# Side-chain choices for a minibinder against a Lutibacter protein

The target is a DUF4878 domain-containing protein from Lutibacter. Its binding site combines a largely hydrophobic helical surface, bordered by lysines and glutamate, with neighboring strands and loops.

Target sequence: MKKSAIYVAILTVFSFIGFYSCSGTSSNSPGKAVISLYEKMKSQDFEKVAKMYVTKDGEQLSEDEAKKIEGLIGMGSKEYEKKGGLDTITIDEEKINDDGTSAKVDFTVHYKNGDTDKEHASLIKVNGDWFIQVTNF

Starting minibinder, 64 residues: NFMLEFIRGALNHARKNPSPEADQVLRDSLEILAAKKADPGSFESEEEEQEARRLEAEIQEFLQ

All structures and binding effects here are inferred by computation, not observed in experiments. Each trial swaps binder residues in the baseline, the best design so far.

## 1. A10→L

Binder A10, in helix 1, rests against target M75. What happens when A10→L adds hydrophobic bulk?

Result: The calculation strongly disfavors the swap. No reliable pose emerges, so contacts cannot explain why, though leucine may simply lack room.

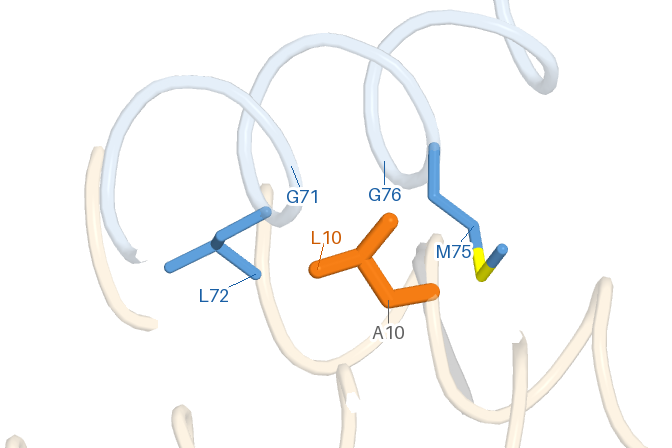
A10→L laid onto the earlier pose near target L72 and M75, with the old side chain gray, the new one orange and target residues blue. Here and below, any dashes link polar atoms that lie close in one sampled model; only those that persist from model to model count as bonds in the text.

## 2. F6→L and A22→V

Binder F6, in helix 1, touches target M41, L72, I73, G76, S77 and Y80, while binder A22, in helix 2, meets target M75. How do F6→L and A22→V fare?

Result: The pair underperforms badly in silico. Leucine keeps only target L72, I73 and G76, while valine still meets M75. Losing the ring's reach is a likely cost, although valine may contribute.

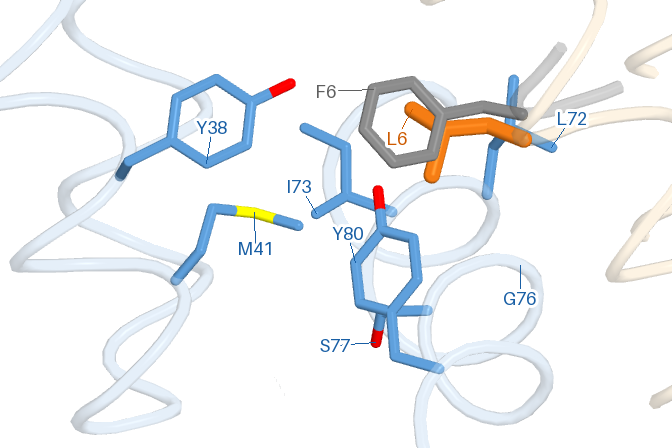
F6→L among target M41, L72, I73 and Y80.

## 3. N1→Y and E44→Q

The binder's terminal N1 grazes target E119 and H120. Its loop residue E44 forms a salt bridge with target K104 and a hydrogen bond with H120. What follows from N1→Y and E44→Q?

Result: These swaps are expected to reduce affinity. Tyrosine reaches target A121, and glutamine stays against H120 but makes neither polar link. Binder F2 also loses its backbone hydrogen bond to target E119. Either swap could be responsible.

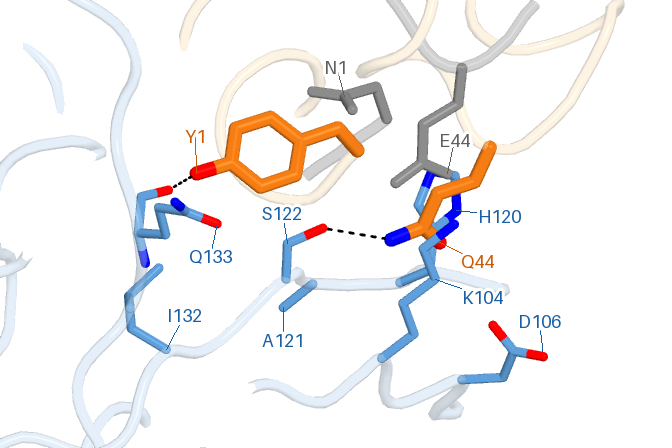
N1→Y and E44→Q with target K104, H120 and A121.

## 4. F2→M

In helix 1, binder F2 lies against target L37, Y38 and F107. How does F2→M, trading a ring for a flexible chain, compare?

Result: It outperforms in silico and becomes the baseline. Methionine contacts target Y38, F107 and A121 and keeps the backbone bond to E119. Binder N1 gains a backbone bond to that glutamate, and binder M3 reaches target L72, although binder F6 leaves target Y80. Flexibility may help this end of the helix settle.

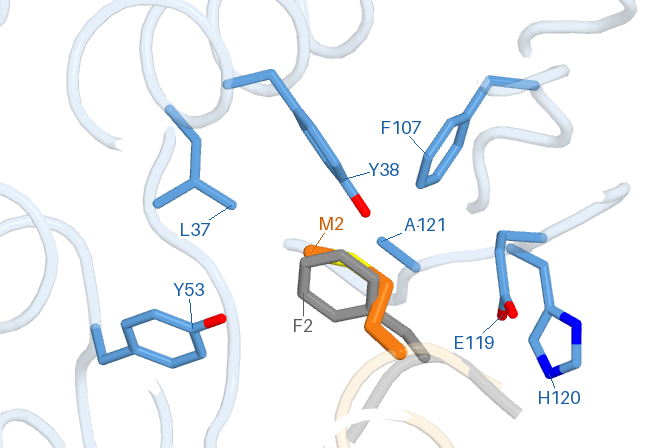
F2→M beside target L37, Y38, F107 and A121.

## 5. N1→S and E5→S

Binder N1 now bonds to target E119, while binder E5, in helix 1, sits near the target's acidic D117 and E119. What do N1→S and E5→S do?

Result: The calculation favors the pair, and both are carried forward. Binder S1 touches target H120, and binder S5 hydrogen-bonds to target E119. Replacing charge repulsion with a hydrogen bond plausibly helps, but neither swap is tested alone.

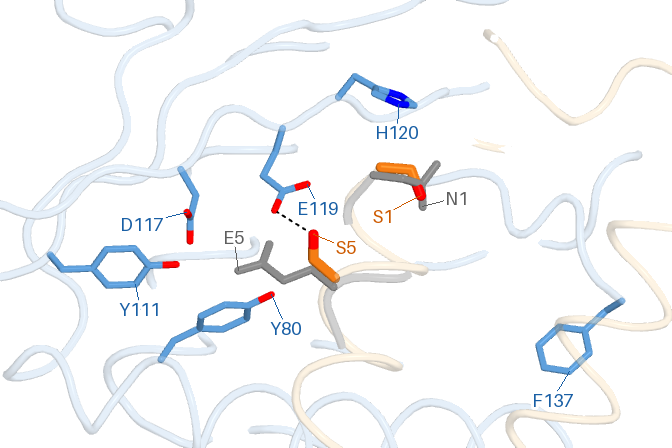
N1→S and E5→S near target D117, E119 and H120.

## 6. S1→D and E44→H

Binder S1 and E44 both touch target H120, and the glutamate pairs with target K104. Do S1→D and E44→H shift the balance?

Result: Expected affinity is about unchanged, so the baseline stays. Both new residues contact target H120, and aspartate adds a backbone bond to E119. The salt bridge disappears, suggesting that it is dispensable or that other contacts compensate.

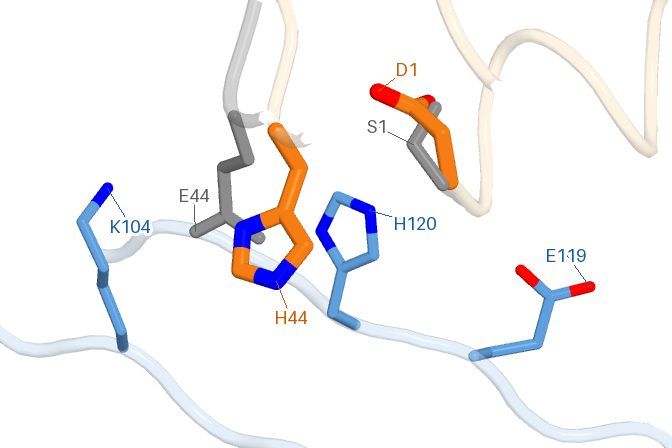
S1→D and E44→H with target K104, E119 and H120.

## 7. V25→M

Binder V25, in helix 2, nestles against target G71, L72 and M75. How does a longer chain, V25→M, fare here?

Result: A large reduction in affinity is expected. Methionine retains target G71 and M75, but both it and binder F6 lose target L72. The extra length may disturb how the two binder helices sit.

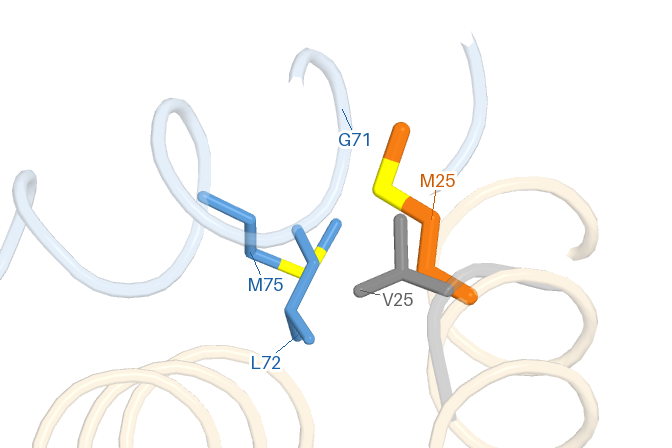
V25→M against target G71, L72 and M75.

## 8. A10→Y and K36→Y

Binder A10 contacts target M75, and binder K36, in helix 2, skims target T135 and N136. What comes of A10→Y with K36→Y?

Result: This variant is heavily disfavored by the calculation. Binder Y10 touches target L72 and M75, and binder Y36 meets target T135. However, binder F6, H13 and A22 lose target L72, K78 and M75, respectively. Crowding at position 10 would fit trial 1, though the second swap's share is unknown.

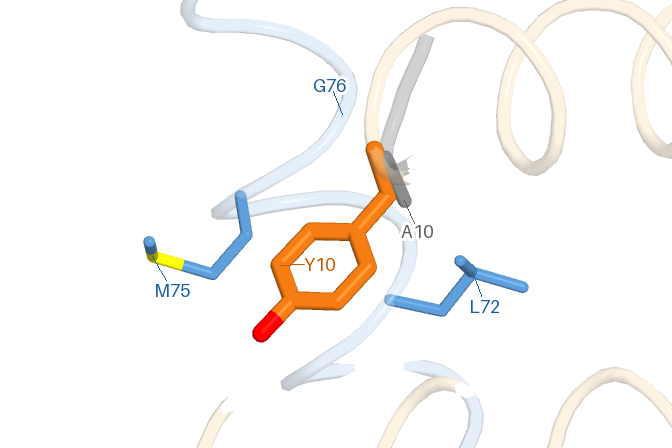
A10→Y beside target L72, M75 and G76.

## 9. N12→K and H13→Y

Along helix 1, binder N12 meets target E79, and binder H13 meets target M75 and K78. How does the design respond to N12→K and H13→Y?

Result: It roughly ties in silico, and neither swap is kept. The new side chains have the same partners, and lysine forms no salt bridge with target E79. These positions appear fairly tolerant.

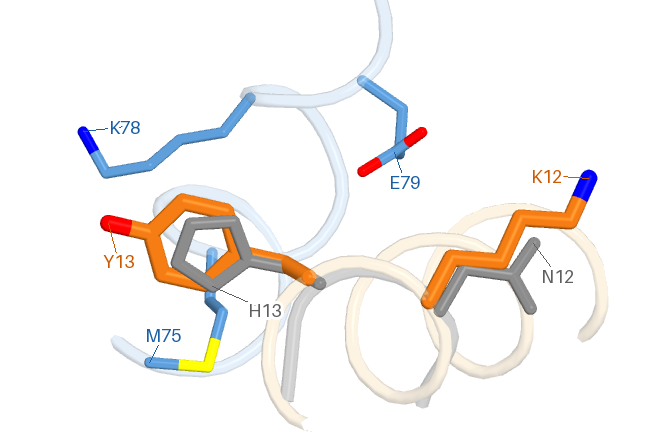
N12→K and H13→Y with target M75, K78 and E79.

## 10. S29→Y and A35→S

In helix 2, binder S29 and A35 only brush target L72 and T135, respectively. What is the effect of S29→Y and A35→S?

Result: In silico, the pair underperforms by a wide margin. Tyrosine reaches target F137, serine finds no lasting partner, and binder F6 loses target L72. The bulky ring may shift the binder, although its effect is not isolated.

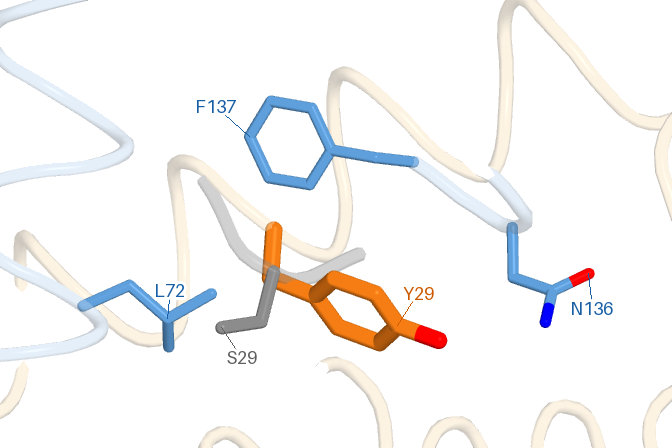
S29→Y near target L72, N136 and F137.

## 11. F6→H and E44→A

Binder F6 currently touches target M41, L72, I73 and G76, while binder E44 engages target K104 and H120. Where do F6→H and E44→A leave the design?

Result: The calculation has no clear preference, and the baseline stands. Histidine gives up target L72 but keeps the other partners and hydrogen-bonds to Y80, so a polar ring may be a workable substitute. Alanine drops the salt bridge, which again seems nonessential.

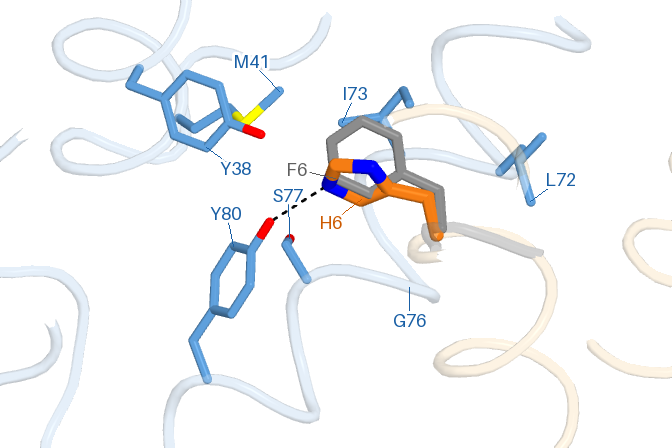
F6→H among target M41, L72, I73 and Y80.

## 12. I7→A and G9→E

In helix 1, binder I7 leans on target L72, while binder G9 scarcely reaches target M75, G76 and E79. What about I7→A with G9→E?

Result: The combination is disfavored by the calculation. Alanine hardly reaches target L72, and glutamate presses against G76 and the like-charged E79. Lost packing, repulsion or both may outweigh a new salt bridge between binder K16 and target E79.

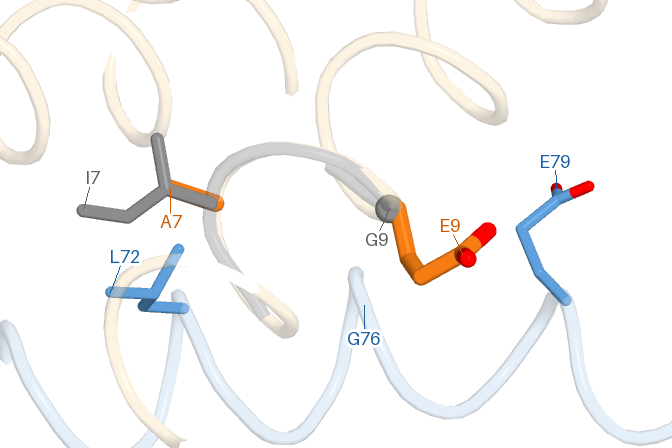
I7→A and G9→E beside target L72, G76 and E79.

## 13. I32→M and K36→M

In helix 2, binder I32 has only glancing contact with target I69 and L72, as does binder K36 with target T135 and N136. How do I32→M and K36→M compare?

Result: They are expected to enhance affinity, and both join the baseline. Binder M32 lies against target K68, I69, L72 and F137, while binder M36 remains peripheral. Binder A35, D39 and E48 gain contacts with target F137, T135 and H120, respectively. Fuller hydrophobic packing probably helps, but the credit belongs to the pair.

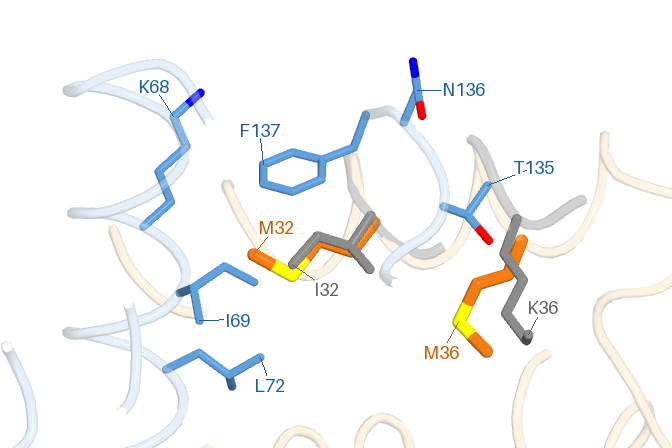
I32→M and K36→M with target K68, I69, L72, T135 and F137.

## 14. F6→Q and M32→W

Binder F6 now contacts target M41, L72 and I73, and binder M32 spans target K68, I69, L72 and F137. What happens with F6→Q and M32→W?

Result: The variant underperforms in silico. Glutamine hydrogen-bonds to target Y80 and the S77 backbone but loses M41. Tryptophan keeps methionine's partners, yet binder A35 and D39 lose target F137 and T135. Ring loss at one position or bulk at the other could explain this.

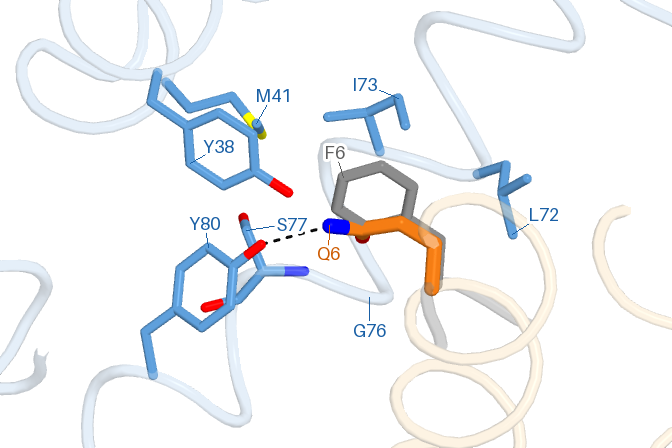
F6→Q near target M41, S77 and Y80.

## 15. F6→N and S29→M

Binder F6 sits against target M41, L72 and I73, with binder S29 just grazing that leucine. How do F6→N and S29→M fare?

Result: Reduced affinity is expected. Asparagine keeps target L72 and I73 but not M41. Binder M29 gains target L72 as binder V25 loses it, and binder M32 trades target K68 and I69 for V134. Either swap may unsettle the packing.

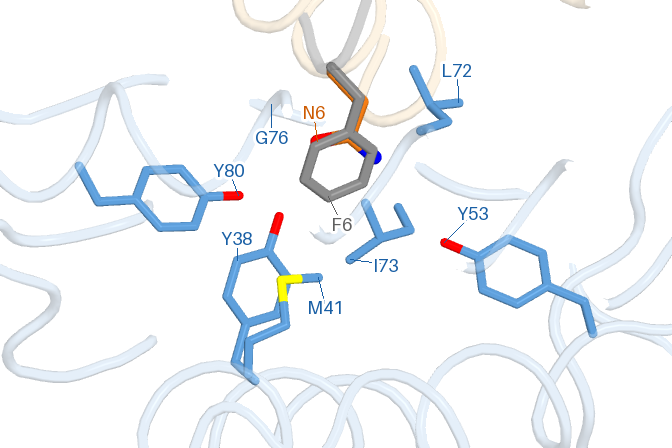
F6→N among target M41, L72 and I73.

## 16. E31→Q

Binder E31, in helix 2, forms a salt bridge with target K68. Does removing its charge through E31→Q matter?

Result: Performance in silico is about level, and the baseline keeps glutamate. Glutamine hydrogen-bonds to the same lysine, suggesting that a neutral polar partner suffices.

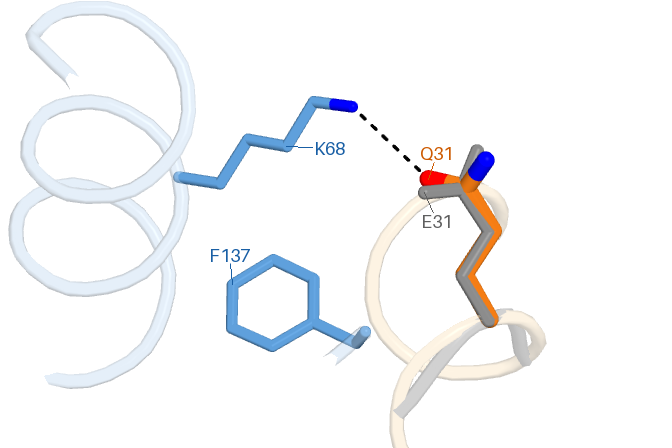
E31→Q with target K68 and F137.

## 17. V25→L

Binder V25 still touches target G71, L72 and M75. What does one more carbon, V25→L, do?

Result: The calculation disfavors it. Leucine keeps target G71 and M75, but it and binder F6 both lose target L72. This echoes methionine in trial 7 and suggests a space suited to compact valine.

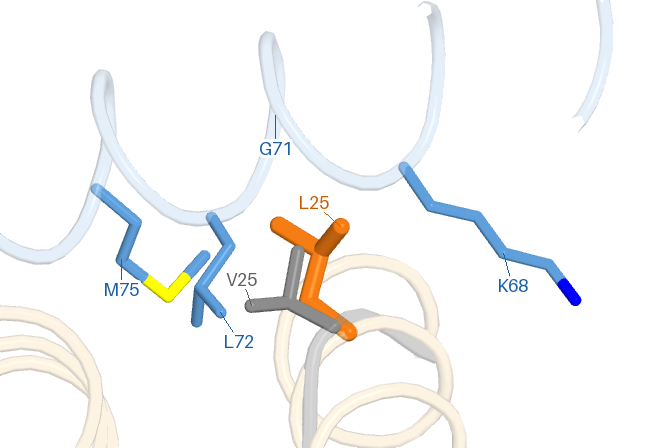
V25→L against target G71, L72 and M75.

## What the predictions favor

The best design comes from trial 13 and carries N1→S, F2→M, E5→S, I32→M and K36→M. It far outperforms the start in silico, and its interface is predicted with confidence.

Final sequence: SMMLSFIRGALNHARKNPSPEADQVLRDSLEMLAAMKADPGSFESEEEEQEARRLEAEIQEFLQ

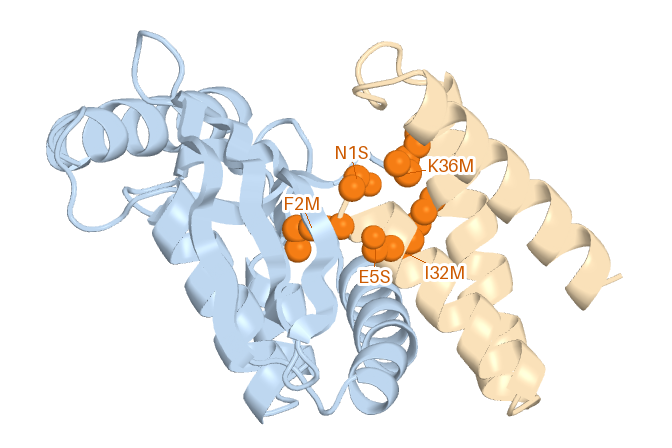
The final complex, with the target pale blue, the binder pale orange and side chains that differ from the start as orange spheres.

The predictions favor a hydrophobic face built on binder positions 2, 6, 7, 10, 25 and 32, much of it gathered around target L72 and M75. Methionine suits position 2, beside target Y38 and F107, and probably position 32, beside target I69 and F137. Position 6 appears to prefer a ring that reaches target M41, whether phenylalanine or histidine. Isoleucine is worth retaining at 7, small alanine at 10 and compact valine at 25.

Around that face, the calculations lean toward a small neutral hydrogen-bonding residue at binder position 5, while the salt bridges from 31 and 44 seem optional. They argue against extra bulk at 10 and 25 and, less certainly, against large residues at 29 or acidic ones facing target E79, D117 and E119.